Editing a minibinder against the head tail adaptor

Target, the head tail adaptor: MALINDLRHRLTVFNKHQIENDIGETCWQYTEDGKIWGALTVMSGRNETLPGDTVRAEVTHKLTIRPRSCRLTTATYFVYEGQRYDVLYWQPHYKRRDRLEVMLKLVVEDA

Starting minibinder: SPEEHAIMSALVDELEPLFEREVGTGLRAFKRIVRSMRAAGASDELVDSFQEMVLFTLGEYEDELEAAIEELNQ

Predicted complex (target, then binder):
């Protein structure tokens, strides 16, 4: 069985959600926002230049998903096998219009 | 679970050549699998996870699959 090579990875989605604290104030907290299927692949650490930017965040991984799989924002992160991946940006898949390519940075930190 | 993932992956791998040969055959097999999972007492969570894996894997048949999923929810 070759689950790692299956390119059908199960990732957990984390998003910010509005909550009310003990004194009734509204604040924001990350919580689990479901699980999704996607294909997670290594991008060899390529630097990507965004339109209008001269400085780029380092993309480490690409996640291919169905667009309706989750709520996707610039604050979203994913967890796969205990590792956190922060969203940098996303774009339509060049060939499959029913897919998004989500560019991620692996968080290597730390406790 | 890893075991559930492996079983679902194997089922999707069996579906793929059926869809390639004839979409109607693939759709009938897909619906049969979902009905069988439900009859065996599979949770809604597990059924949804399987349906999502099929949609992710066989996305070129998304319209047909979504219609079949809607039918299964009747």
């Amino acid at each position: 069985m070759a689950l790692i090579n299956d390119l059908r990875h199960r990732l957990t989605v984390f998003n910010k959600h509005q909550i009310e604290n003990d004194i009734g104030e509204t604040c924001w907290q990350y919580t689990e926002d479901g699980k999704i299927w996607g294909a997670l692949t290594v991008m060899s650490g390529r630097n990507e230049t965004l339109p209008g930017d001269t400085v780029r965040a380092e993309v480490t991984h690409k996640l291919t998903i169905r667009p309706r799989s989750c709520r996707l924002t610039t604050a979203t992160y994913f967890v796969y096998e205990g590792q956190r991946y922060d969203v940098l940006y996303w774009q339509p898949h060049y060939k499959r219009r029913d897919r998004l390519e989500v560019m991620l940075k692996l968080v290597v930190e730390d406790a | 679970s890893p075991e559930e993932h492996a079983i679902m992956s194997a089922l999707v791998d069996e579906l793929e050549p059926l869809f390639e040969r004839e979409v109607g055959t693939g759709l009938r097999a897909f619906k049969r699998i979902v009905r069988s999972m439900r009859a065996a007492g599979a949770s809604d969570e597990l059924v949804d996870s399987f349906q999502e894996m099929v949609l992710f894997t066989l996305g070129e048949y998304e319209d047909e699959l979504e219609a079949a999923i809607e039918e299964l929810n009747q």

All structures and binding effects described here were computed rather than measured, and they may be mistaken.

The first candidate, Glu66→Arg, reduced predicted binding. In the binder's fourth helix, Glu66 had formed salt bridges with the target's Arg66 and Arg68. Reversing its charge probably replaced attraction with repulsion, and the binder could no longer be placed reliably. The starting sequence remained the working design.

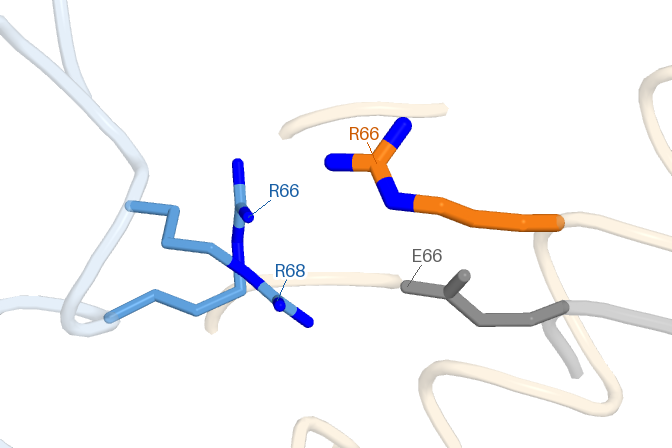
Glu66→Arg is shown with target Arg66 and Arg68, with the old side chain in gray, the new one in orange and target residues in blue. Only one of the repeated predictions is pictured each time, with dashes for its possible hydrogen bonds; a bond that most other predictions lack is treated as absent in the text.

Glu16→Arg/Thr57→Ile gave a predicted gain and became the working design. In the first helix, Glu16 had lacked a stable partner, whereas arginine formed a salt bridge with target Asp6. In the third helix, Thr57 had hydrogen bonded to target Arg8, and isoleucine instead rested against both Asp6 and Arg8. Even charged side chains have carbon stems that can support such nonpolar contact. Meanwhile, binder His5 gained packing with target Arg8, and binder Phe56 left that arginine and picked up target Thr64 and Ile65. Neither edit could be credited alone.

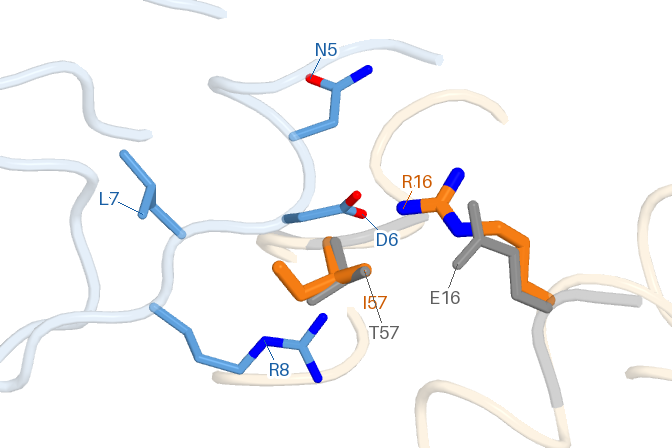
Glu16→Arg/Thr57→Ile is shown with target Asn5, Asp6, Leu7 and Arg8.

With Phe56→Trp/Ile57→Leu, predicted binding was greatly reduced. Binder Phe56 had nestled among target Trp37, Gly38, Ala39, Thr64, Ile65, Arg66 and Arg99, with a backbone hydrogen bond to Arg99. The larger tryptophan ring may not have fitted there, and leucine's different branching may have disturbed the neighboring contact with target Asp6 and Arg8. No dependable complex emerged to distinguish these possibilities.

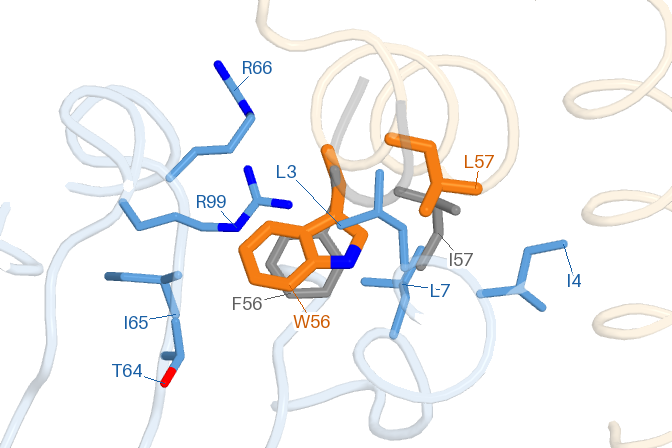
Phe56→Trp/Ile57→Leu is shown with target residues including Leu7, Thr64, Ile65, Arg66 and Arg99.

Ile57→Asp/Glu62→Lys brought a large predicted loss and left the binder's placement uncertain. Aspartate put a negative charge where isoleucine had touched the target's acidic Asp6. In the fourth helix, lysine put a positive charge where Glu62 had paired with target Arg66 and Arg68. Either repulsion could have outweighed any benefit from removing an acid near target Asp98.

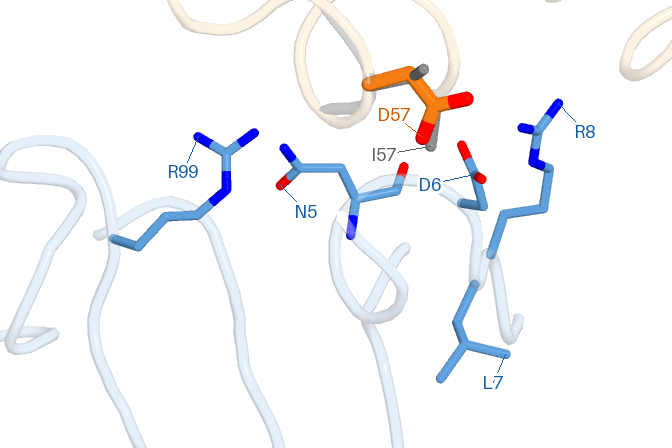
Ile57→Asp is laid onto the earlier design's pose, beside target Asn5, Asp6, Leu7, Arg8 and Arg99.

The next candidate, Val12→Tyr/Glu60→Tyr, sharply reduced predicted binding. Both positions had been peripheral, with Val12 in the first helix grazing target Arg8 and Glu60 in a loop grazing target Arg96. The tyrosines yielded no convincing bound arrangement. Crowding by the large rings was possible, but such light contacts did not explain the size of the loss.

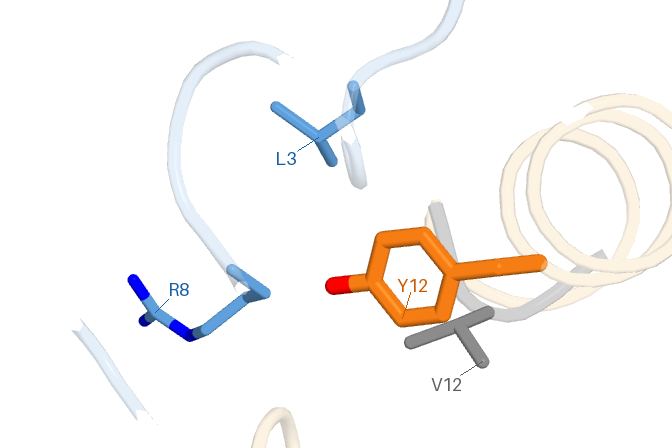
Val12→Tyr is shown with target Leu3 and Arg8.

Pro2→Ser/His5→Glu/Ile7→Arg improved predicted binding, and all three first-helix edits entered the working design. Positions 2 and 7 had no lasting target contact before or after. His5 had touched target Arg8 and Trp37 and hydrogen bonded to the Arg8 backbone. Glu5 instead lay against target Arg10 and Trp37, while binder Ser9 gained a hydrogen bond to target Arg8. An acid plausibly suited this arginine-rich patch, although its contribution was not separated from those of the other edits.

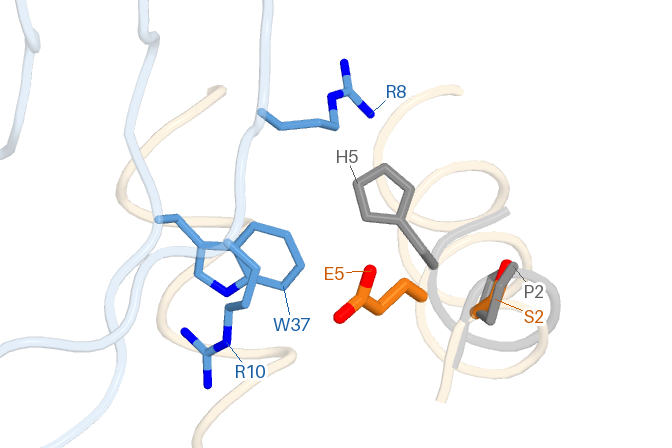
His5→Glu and Pro2→Ser are shown with target Arg8, Arg10 and Trp37.

Glu5→Pro produced a predicted loss. The packing against target Arg10 and Trp37 disappeared, and proline found no consistent partner. This suggested that the glutamate's contacts were useful, although proline, which lacks a backbone amide hydrogen, might also have disturbed the helix.

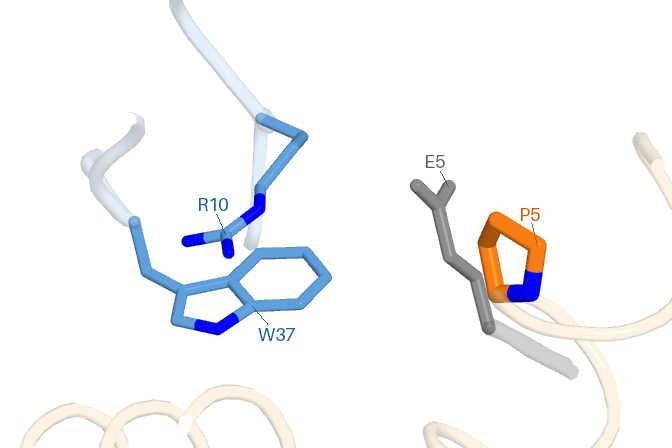
Glu5→Pro is shown with target Arg10 and Trp37.

For Asp13→Leu, the predicted loss was large. From the first helix, Asp13 had made a salt bridge with target Arg8. Leucine has a similar branched outline but no charge, and the candidate had no well-defined binding mode. Because this was a single edit, it pointed to that salt bridge as an important anchor.

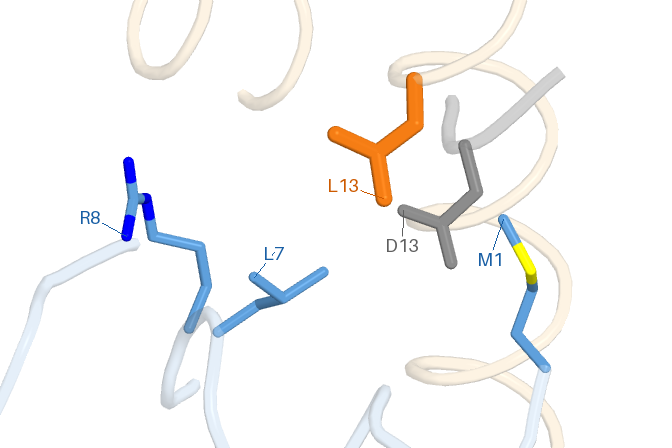
Asp13→Leu is shown with target Met1, Leu7 and Arg8.

Ser49→Asp/Ile57→Thr greatly reduced predicted binding. Ser49, in the third helix, had made a hydrogen bond to target Arg10 and a backbone hydrogen bond to target Trp37. Aspartate kept the backbone bond, formed a salt bridge with Arg10, and added hydrogen bonding and packing with Trp37. Binder Glu5 also gained a salt bridge to that arginine. However, Thr57 touched only target Arg8, giving up Asp6, binder Met8 lost target Trp37, and binder Phe56 exchanged target Thr64 and Ile65 for Arg8. The new polar contacts apparently could not repay the lost packing, perhaps because charged groups must shed water to pair. The responsible edit was not isolated.

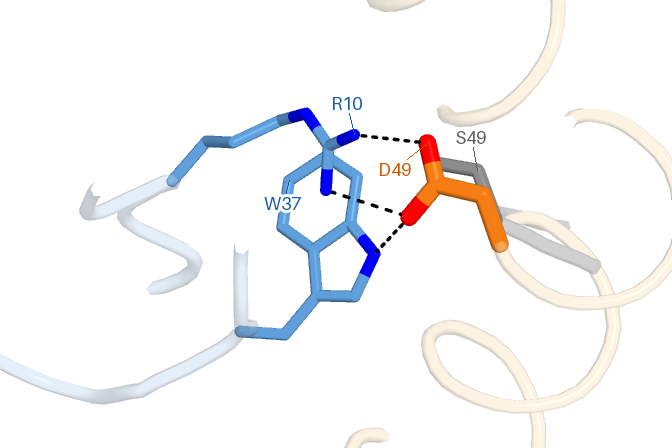
Ser49→Asp is shown with target Arg10 and Trp37.

Ser9→Tyr/Met53→Tyr/Ile57→Tyr led to a large predicted loss, with no trustworthy bound structure. All three original residues had met target Arg8, Ser9 through hydrogen bonds and the others through packing. Met53, in the third helix, had also leaned on target Trp37. Three bulky rings around one arginine probably overfilled the space.

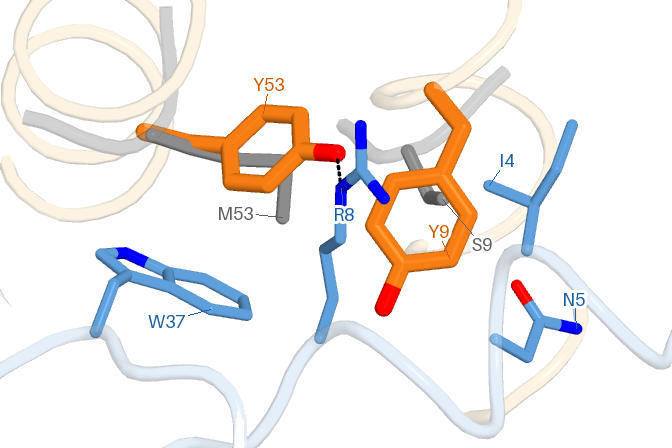
Met53→Tyr and Ser9→Tyr are shown with target Ile4, Asn5, Arg8 and Trp37.

After Ser49→Ile/Phe56→Thr, predicted binding was much reduced and the binder's position was unresolved. Threonine was probably too small to cover the surface that Phe56 had occupied between target Trp37, Ile65 and Arg99. Isoleucine removed the hydroxyl that had bonded to target Arg10 and added bulk where the binder approached Trp37 closely. Either could have contributed.

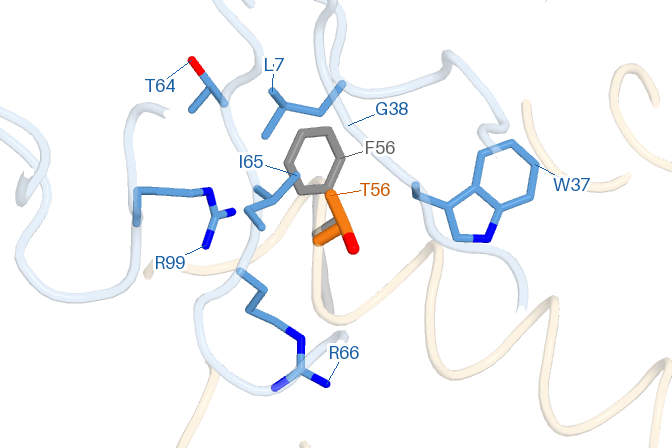
Phe56→Thr is shown with target Leu7, Trp37, Gly38, Thr64, Ile65, Arg66 and Arg99.

Asp13→Gln caused a large predicted loss and gave no reliable complex. Glutamine can form hydrogen bonds, but it is neutral and longer than aspartate. Polarity alone therefore seemed unable to replace the salt bridge with target Arg8.

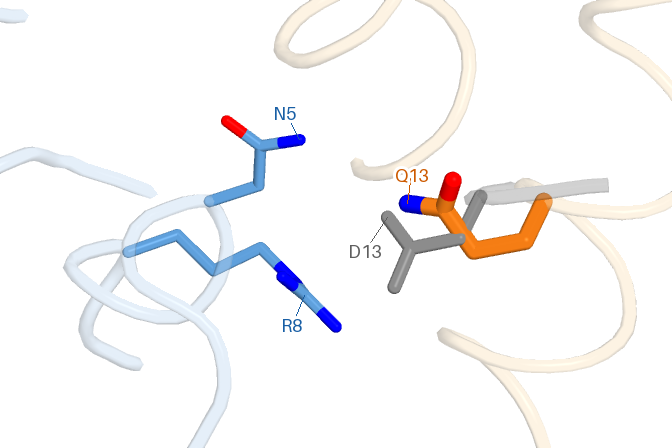
Asp13→Gln is shown with target Asn5 and Arg8.

The candidate Ser9→Thr/Asp13→Glu/Leu55→Ala showed strongly reduced predicted binding and could not be positioned with confidence. Threonine kept a hydroxyl and glutamate kept a negative charge, but each changed the shape of a partner of target Arg8. In the third helix, alanine cut back a leucine that had lain against target Arg66. The arginine contacts may have needed precise geometry, but this combination could not show whether glutamate alone would be tolerated at position 13.

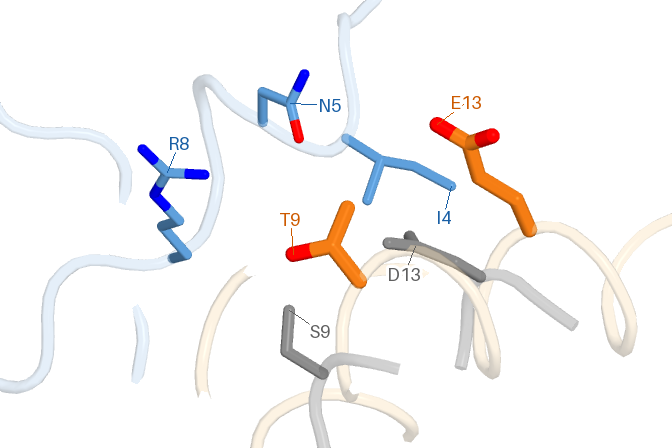
Ser9→Thr and Asp13→Glu are shown with target Ile4, Asn5 and Arg8.

Glu60→Pro left predicted binding essentially unchanged. The glutamate had only brushed target Arg96, and proline brushed both Arg96 and Asp98, while binder Met8 lost contact with target Trp37. A loop at the edge of the interface could apparently accommodate proline's restricted backbone. The working design kept Glu60.

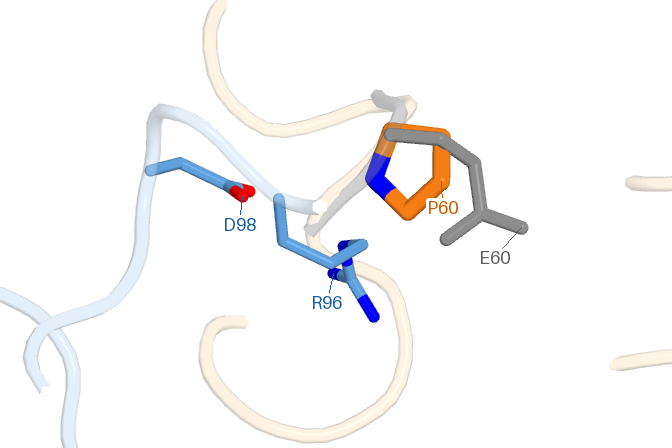
Glu60→Pro is shown with target Arg96 and Asp98.

Asp13→Pro resulted in a large predicted loss, with no clear bound arrangement. It removed the charge that had paired with target Arg8 and may also have distorted the first helix. Since helix-friendly leucine and glutamine had fared badly too, the missing salt bridge was the simplest shared explanation.

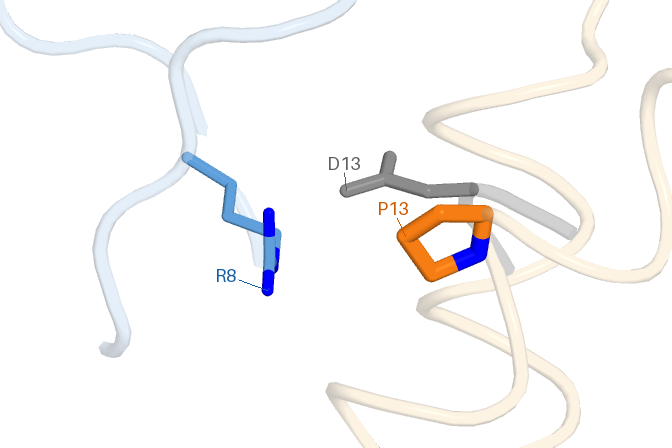
Asp13→Pro is shown with target Arg8.

With Ser49→Ala, predicted binding improved, and the edit joined the working design. Alanine gave up the hydrogen bond to target Arg10 but kept the backbone bond to target Trp37, so the contacts alone did not explain the gain. Alanine favors helices more than serine does and has no hydroxyl to strip of water, either of which may have helped. The larger aspartate and isoleucine had appeared in losing candidates, consistent with a preference for small size, though neither was tested alone.

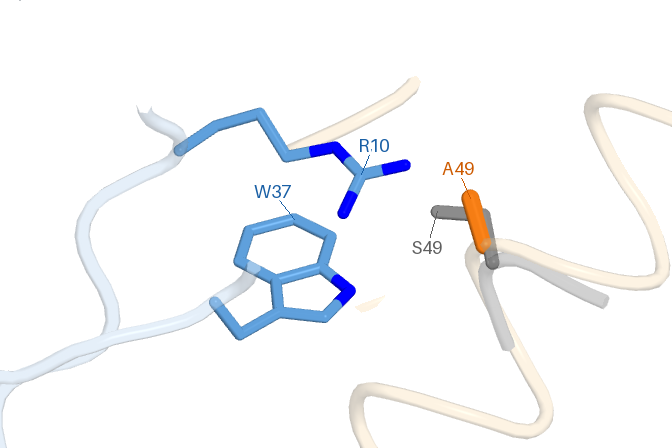
Ser49→Ala is shown with target Arg10 and Trp37.

Leu55→Phe/Ile57→Asn/Asn73→Glu gave a large predicted loss and no credible placement. Phenylalanine enlarged the residue beside target Arg66, and asparagine put a polar amide where isoleucine had contacted target Asp6 and Arg8. Asn73, in the fourth helix, had made no persistent contact, so the other two edits were likelier causes. Every candidate that replaced Ile57 had lost heavily, though always with other edits present.

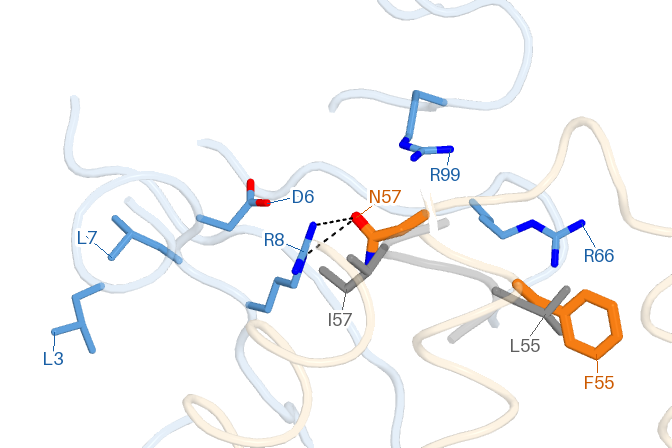
Ile57→Asn and Leu55→Phe are shown with target residues including Asp6, Arg8, Arg66 and Arg99.

The best design overall carried Pro2→Ser/His5→Glu/Ile7→Arg/Glu16→Arg/Ser49→Ala/Thr57→Ile. Its predicted binding was greatly improved over the start, and its interface was modelled with confidence.

Final minibinder: SSEEEARMSALVDELRPLFEREVGTGLRAFKRIVRSMRAAGASDELVDAFQEMVLFILGEYEDELEAAIEELNQ

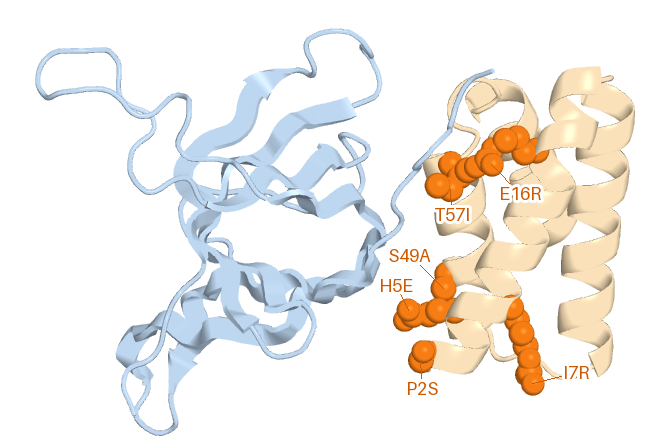
The final complex is shown with the target in pale blue, the binder in pale orange and side chains that differ from the start as orange spheres.

For this target, the predictions favored a nonpolar center surrounded by complementary charges. On the binder's third helix, that meant phenylalanine at 56 against target Trp37, Gly38, Thr64, Ile65, Arg66 and Arg99, supported by Met53, Leu55 and Ile57. Alanine was preferred to serine at 49, beside target Trp37, which binder Glu5 and Met8 also touched. Target Arg8 was best served by aspartate at 13, the requirement most strongly supported by single edits, with a small hydrogen-bonding serine at 9. Binder Arg16 paired with target Asp6, binder Glu52 with target Arg10, and binder Glu62 and Glu66 with target Arg66 and Arg68.

The predictions argued against neutral residues at 13, positive charges at 62 or 66, and proline at contacting positions in the first helix. Less directly, because the edits came in groups, they also disfavored resizing Phe56, making position 57 polar, and crowding target Arg8 with aromatic rings.